Biochemist: A histidine on a short helix marks our site on the target, 50S ribosomal protein L18 from Pentapetalae.

The target sequence is MMKSKYVLRVFLSAKHMTANVVEWNERRVVAEASTVEHAISNAFEWGRSCNEKAAESIGEVLAMRLKTEEPGARSGVHIDVENEIKKKGVECKEGIWAVINALRNRGVKVITDEDHNKGS

The starting nanobody, numbered sequentially rather than by an antibody scheme, is QVQLQESGGGLVQPGGSLRLSCAASGFTIIIYSMSWVRQAPGEGREWVSYISAFEGDTYYADSVKGRFTIARDNVKNTLYLLMDSLKSDDTAVYYCARKQLPTGPSDDLSGYRVWGQGTQVTVSS

This is the structural model for those sequences.
Amino acid sequence: MMKSKYVLRVFLSAKHMTANVVEWNERRVVAEASTVEHAISNAFEWGRSCNEKAAESIGEVLAMRLKTEEPGARSGVHIDVENEIKKKGVECKEGIWAVINALRNRGVKVITDEDHNKGS
Amino acid sequence: QVQLQESGGGLVQPGGSLRLSCAASGFTIIIYSMSWVRQAPGEGREWVSYISAFEGDTYYADSVKGRFTIARDNVKNTLYLLMDSLKSDDTAVYYCARKQLPTGPSDDLSGYRVWGQGTQVTVSS
């Protein structure tokens, strides 16, 4: 039985926030959204890399592209939130959750590390 | 299926004008950045023009700047290339292409994964 696994990744650089969904078996980036895009950057305006408003816009655009590229991924995208916070710093916690919540609001099932602990 | 289909190519005299169309199906073009790319006989592909997702910022190769205009009709889900002041050097197969990821340079052709079949433009006297 072959089952695709999709993983949400969040990246920070000095100037930009990026989120993407990767199909794990093939190491293929399925969809991506980033503050390098003018429309998302304008919502950001002030340049803070972990700005919640920019993160919400990233999640919304990512959801639209995911629906086009890999509709099946919408039934399960995984992220280890604790690991992402440790890597990015606790000040980015709200930004990471803003991406997750924007995806969920657009109908993407996002499965976190908490879901596994509860025997989901 | 995600598909791109170019049309509007043909034979035109130097100094003439032509409008290329690229009909997109299986996706909404406003949510992706897109380019026109051309390939002259015996040469590699050359990036021509780019339009960004959503806000529609445009960029052009120096060889076509001032002569070509990229445009998008979101209702018809169609990308256009308006070509003016055509020269023999513009003779090529013209492709529309969709940028896979928003990151990376707009003129880096390795970033484009969805391509049309192309339309031939021939500029001769």

How do they meet?

Structural biologist: All structures and mutation effects here are computed, not measured. The binder's Ile31 and Tyr32 in CDR1 lie against the target helix carrying Met64, Arg65 and Glu69. CDR2 sits by target His38 and Ala39, while CDR3 reaches target Val29, Glu32, Glu37 and Glu69.

Biochemist: What does E55D+D57T+S106Y do?

Structural biologist: Predicted binding is stronger, so this mutant becomes the parent. In CDR2, the shorter Asp55 keeps its contact with target Ala39 and adds His38, while Thr57 gives up a hydrogen bond to that histidine. CDR3 position 106 makes no lasting contact either way. No single mutation can be credited.

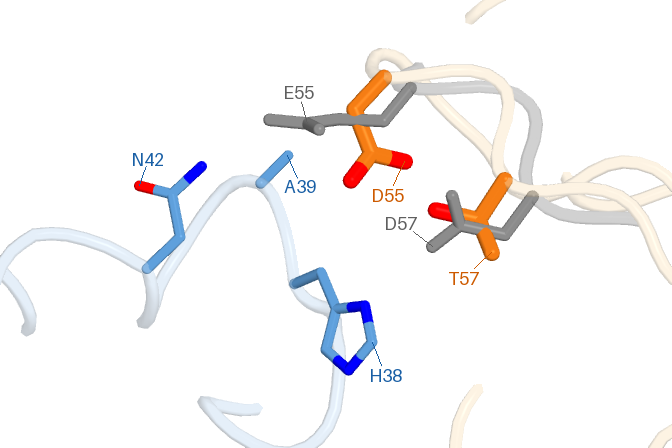
E55D+D57T, with old side chains gray, new ones orange, and target His38, Ala39 and Asn42 blue. Each close-up shows one of several predicted models, with close polar atoms joined by dashes; the description keeps to bonds found in a majority of the models.

Biochemist: And S52E+D55S+P102Y?

Structural biologist: It is expected to enhance affinity, and all three mutations carry forward. Where Ser52 had no steady contact, Glu52 rests against target Glu37 and His38 and hydrogen-bonds to the histidine's backbone and side chain, probably thanks to its longer reach. Ser55 only grazes the target. Tyr102 adds a backbone hydrogen bond to target Glu32 and packing against Arg65. Nearby, binder Gln100 gains bonds to the target backbone at Val29 and Val30, while binder Thr103 loses its bond to Glu32.

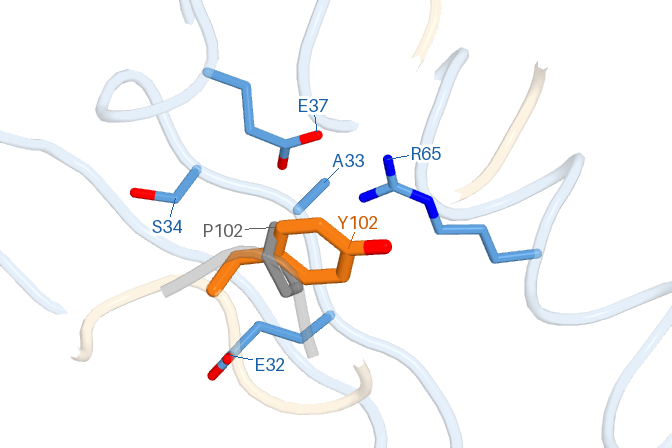
P102Y beside target Glu32, Glu37 and Arg65.

Biochemist: What about T57N alone?

Structural biologist: Predicted binding is essentially unchanged, and the parent keeps Thr57. Asparagine hydrogen-bonds to target His38, which threonine only brushes. Perhaps that bond merely repays the cost of displacing water.

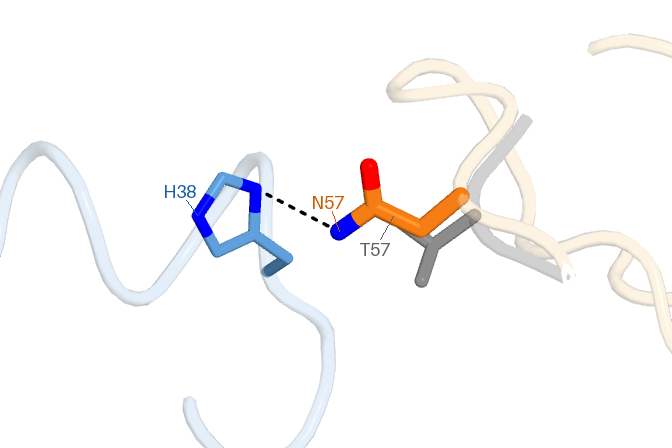
T57N beside target His38.

Biochemist: How does Y32F+Y102H+R113E fare?

Structural biologist: Predicted binding is far weaker, with no reliable pose. The parent's Tyr32 hydrogen-bonds to target Glu69, and phenylalanine lacks its hydroxyl. Histidine shrinks the ring lying against target Glu32, Glu37 and Arg65, while R113E replaces a CDR3 arginine bonded to the target's Val29 backbone. Any of these could matter.

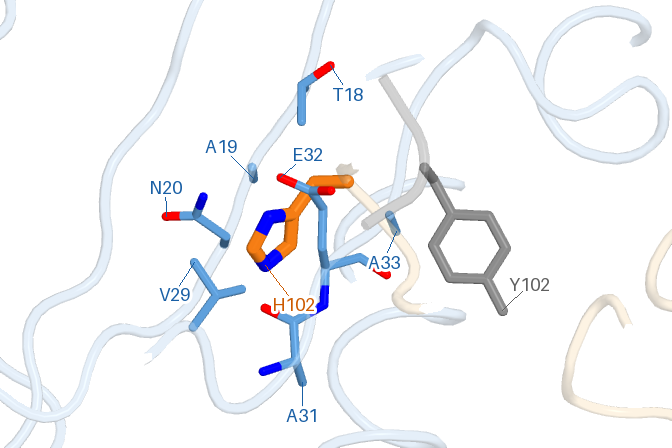
Y102H laid onto the parent's pose, near target Thr18, Val29 and Glu32.

Biochemist: And E52K+Y102A+R113F?

Structural biologist: This is expected to reduce affinity greatly. The binder cannot be placed with confidence, so I can only infer causes. Lysine reverses the charge facing target His38, alanine removes the ring beside target Arg65, and phenylalanine lacks arginine's hydrogen-bond donors.

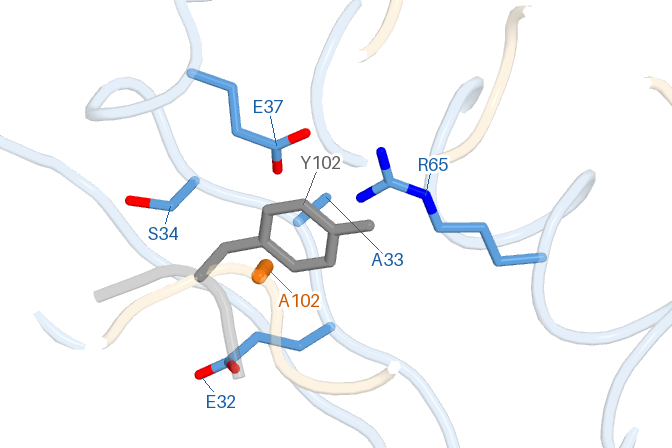
Y102A with target Glu32, Glu37 and Arg65.

Biochemist: What happens with Y32F+E52L+Y102W?

Structural biologist: Predicted binding is reduced. Phe32 still touches target Arg65 and Glu69, and Leu52 lies against target Glu37, His38 and Ala39, but both lose their hydrogen bonds, as does binder Gln100. Trp102 adds contact with target Ser34. Packing seems a poor substitute for those polar links.

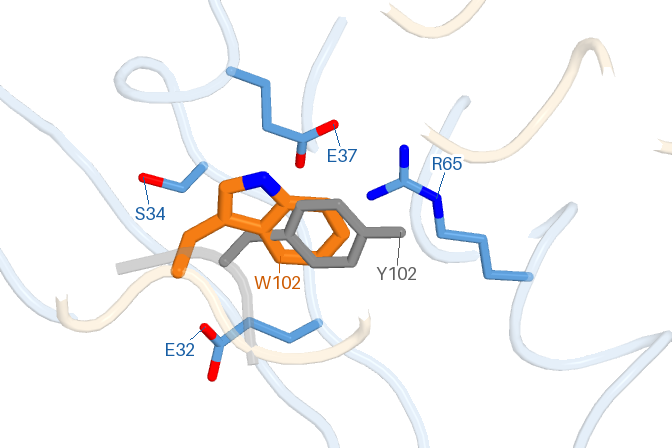
Y102W among target Glu32, Ser34, Glu37 and Arg65.

Biochemist: How about G26S+R98Q+L101E?

Structural biologist: Predicted binding is much weaker, and the pose is uncertain. The parent's Gly26, in CDR1, hardly reaches target Thr68. In CDR3, however, Arg98 forms a salt bridge with target Glu69, and Leu101 covers target Val29. Neutral glutamine cannot keep that bridge, and glutamate probably suits valine poorly.

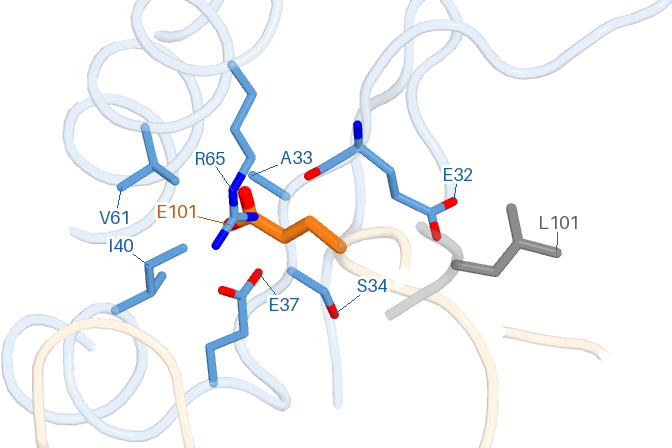
L101E laid onto the parent's pose, near target Glu32, Glu37 and Arg65.

Biochemist: What does Y102W do by itself?

Structural biologist: It is expected to reduce affinity sharply. Tryptophan keeps the contacts with target Glu32 and Glu37 but loses Arg65, and binder Gln100 loses its bond to target Val29. The larger ring may fit awkwardly, though context matters: alongside Y32F+E52L, it retains the Arg65 contact and the penalty is smaller.

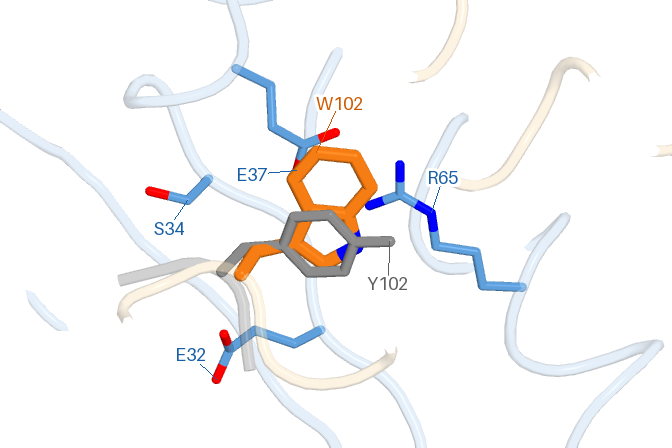
Y102W beside target Glu32, Ser34, Glu37 and Arg65.

Biochemist: And I31V+L101D+Y102F?

Structural biologist: Predicted binding is greatly reduced, without a trustworthy pose. Valine shortens the side chain against target Met64 and Arg65, and Phe102 lacks tyrosine's hydroxyl. Asp101 puts a charge where leucine meets target Val29, a plausible but unproven cause.

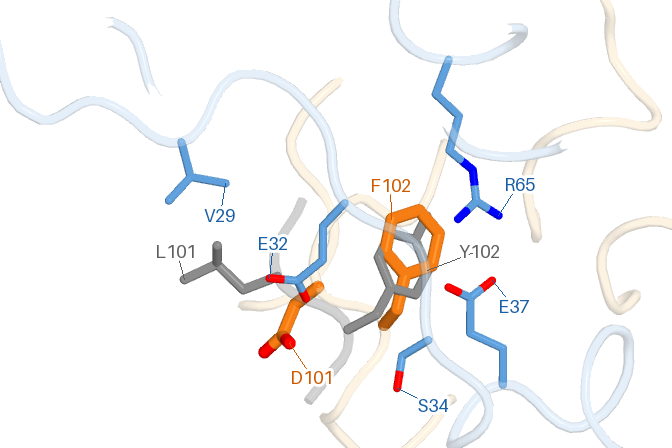
L101D+Y102F with target Val29, Glu32, Glu37 and Arg65.

Biochemist: What comes of Y32Q+E52L+Q100Y?

Structural biologist: Far weaker predicted binding, and no dependable placement. All three mutations replace residues that hydrogen-bond to the target: Tyr32 to Arg65 and Glu69, Glu52 to His38, and Gln100 to Val29 and Val30. Disturbing all three loops together may be too much.

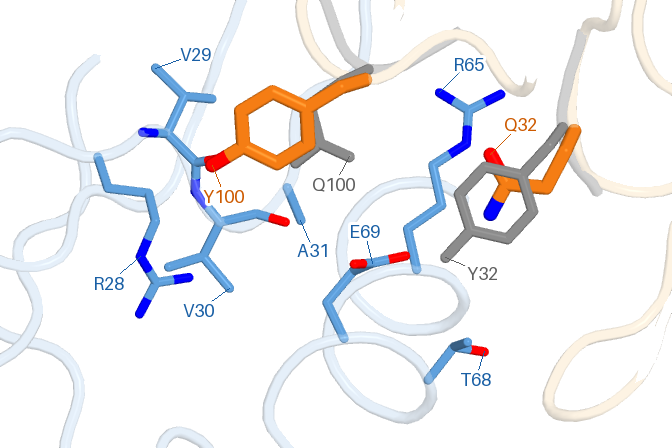
Y32Q+Q100Y laid onto the parent's pose, near target Val29, Val30, Arg65 and Glu69.

Biochemist: How does I31W+R98K+Y102W compare?

Structural biologist: Affinity is expected to fall steeply, and the pose is unresolved. Trp31 may crowd target Met64 and Arg65, and Lys98 keeps the charge facing target Glu69 but changes its geometry. Since Y102W alone is very costly, neither can be judged separately.

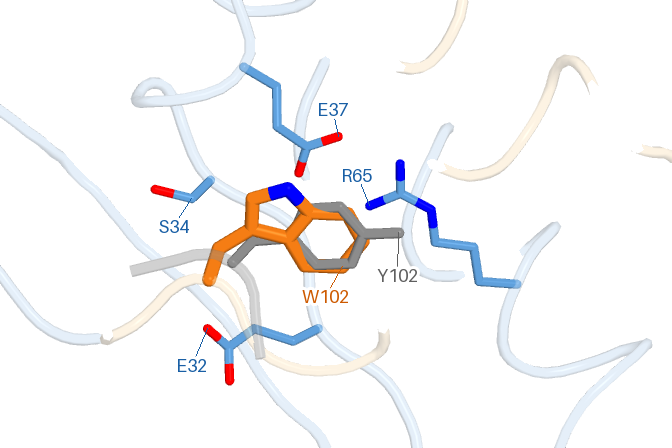
Y102W with target Glu32, Ser34, Glu37 and Arg65.

Biochemist: And G26N+I31L+F54W?

Structural biologist: Predicted binding is weaker. Asn26, like glycine, just skims target Thr68. Leu31 keeps its backbone bond to target Arg65 but stops packing against it, and Trp54 retains target Ala39 and Met64 while losing Val61. This hydrophobic patch appears sensitive to side-chain shape.

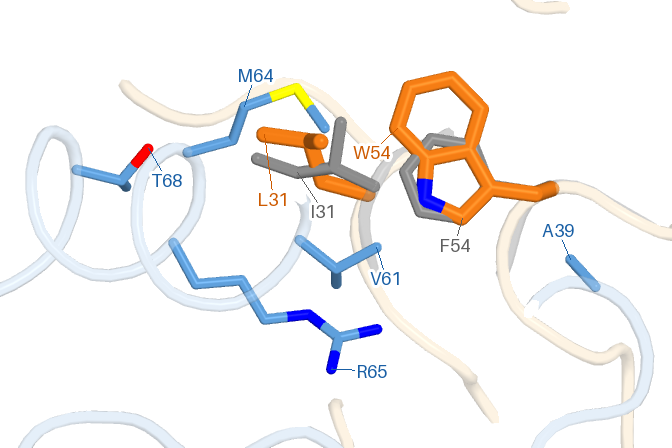
I31L+F54W near target Ala39, Val61, Met64 and Arg65.

Biochemist: What about E52S+T103N+R113D?

Structural biologist: Predicted binding is strongly reduced, leaving no credible pose. Serine is probably too short to keep glutamate's bonds to target His38. The other mutations alter CDR3 residues that touch target Thr18 and Val29, so the cause may be shared.

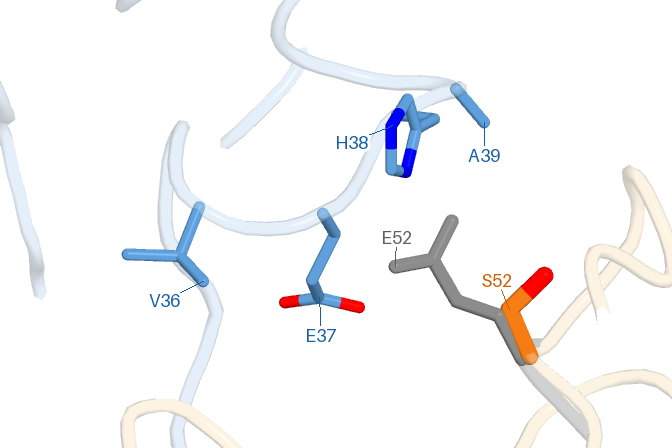
E52S laid onto the parent's pose, near target Glu37, His38 and Ala39.

Biochemist: What does Y102P do?

Structural biologist: Predicted binding is improved, and this mutant, with the starting proline restored, becomes the parent. Pro102 lies against target Glu32 and Glu37, without tyrosine's backbone bond or its contact with target Arg65. Binder Thr103 regains its bond to Glu32 and binder Tyr32 packs against target Glu69 again, while Gln100 loses its bonds to the target backbone. Proline's rigidity may favor a better loop shape, but the contacts alone don't explain the gain.

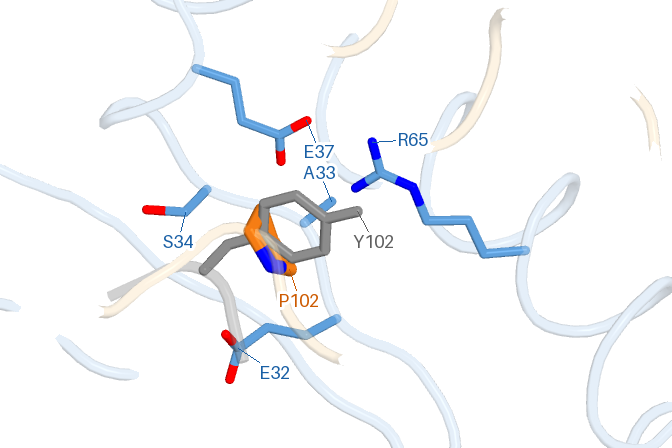
Y102P beside target Glu32, Glu37 and Arg65.

Biochemist: And E52S+Y59T+R98D?

Structural biologist: A large reduction in affinity is expected. None of the new residues holds a steady contact. Target His38 loses its bonds to Glu52 and a faint touch from Tyr59 in CDR2. Target Glu69 loses Arg98 and pairs with binder Arg113 instead, apparently without making up the loss.

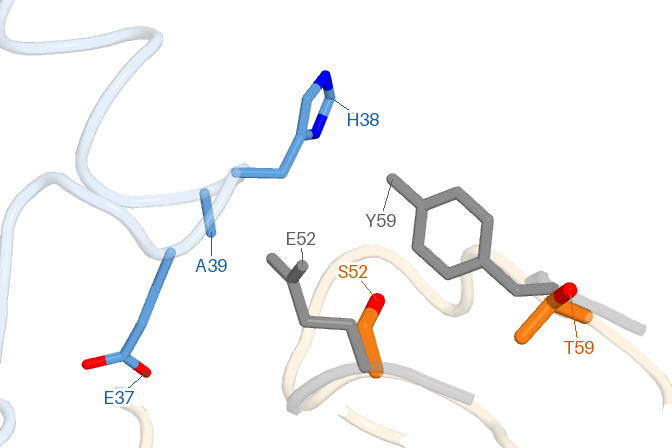
E52S+Y59T near target Glu37, His38 and Ala39.

Biochemist: How does S55R+L101D+P102I fare?

Structural biologist: Predicted binding is far weaker, with no convincing pose. Asp101 replaces a leucine lying against target Val29 and Glu32, and the glutamate may repel it. Ile102 removes proline's constraint, while Arg55 adds bulk where serine only grazes target His38 and Ala39.

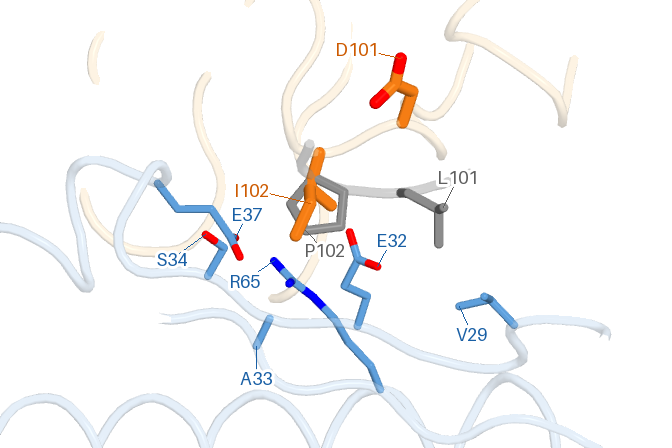
L101D+P102I with target Val29, Glu32 and Glu37.

Biochemist: Which design ranks highest overall?

Structural biologist: The Y102P mutant, which differs from the start by S52E+E55S+D57T+S106Y. Its predicted binding is far stronger than the start's, and its interface is modelled with confidence.

Its sequence is QVQLQESGGGLVQPGGSLRLSCAASGFTIIIYSMSWVRQAPGEGREWVSYIEAFSGTTYYADSVKGRFTIARDNVKNTLYLLMDSLKSDDTAVYYCARKQLPTGPYDDLSGYRVWGQGTQVTVSS

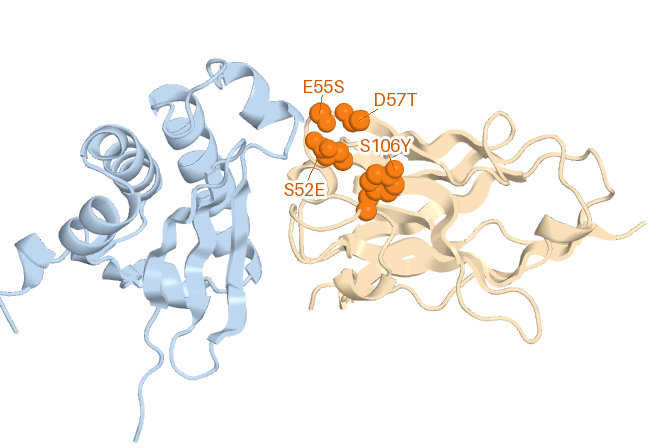
The whole final complex, target pale blue and binder pale orange, with side chains that differ from the start as orange spheres.

Biochemist: So what does this target want from a binder?

Structural biologist: The predictions favor a hydrogen-bonding partner long enough to reach target His38, here Glu52, although its gain is never separated from D55S. They favor well-fitted hydrophobic side chains, Ile31 and Phe54, around target Met64, and both Tyr32's hydroxyl and Arg98's positive charge at target Glu69. Across target Val29, Glu32 and Glu37, they favor nonpolar Leu101, rigid Pro102 and hydrogen-bonding Thr103.

Mutants with acidic residues at binder position 101, or without Arg98, fare badly in the predictions, though always with other mutations present. The clearest evidence is at binder position 102, where proline ranks above tyrosine and tryptophan far below it. There, as at position 57, an extra hydrogen bond need not mean stronger predicted binding.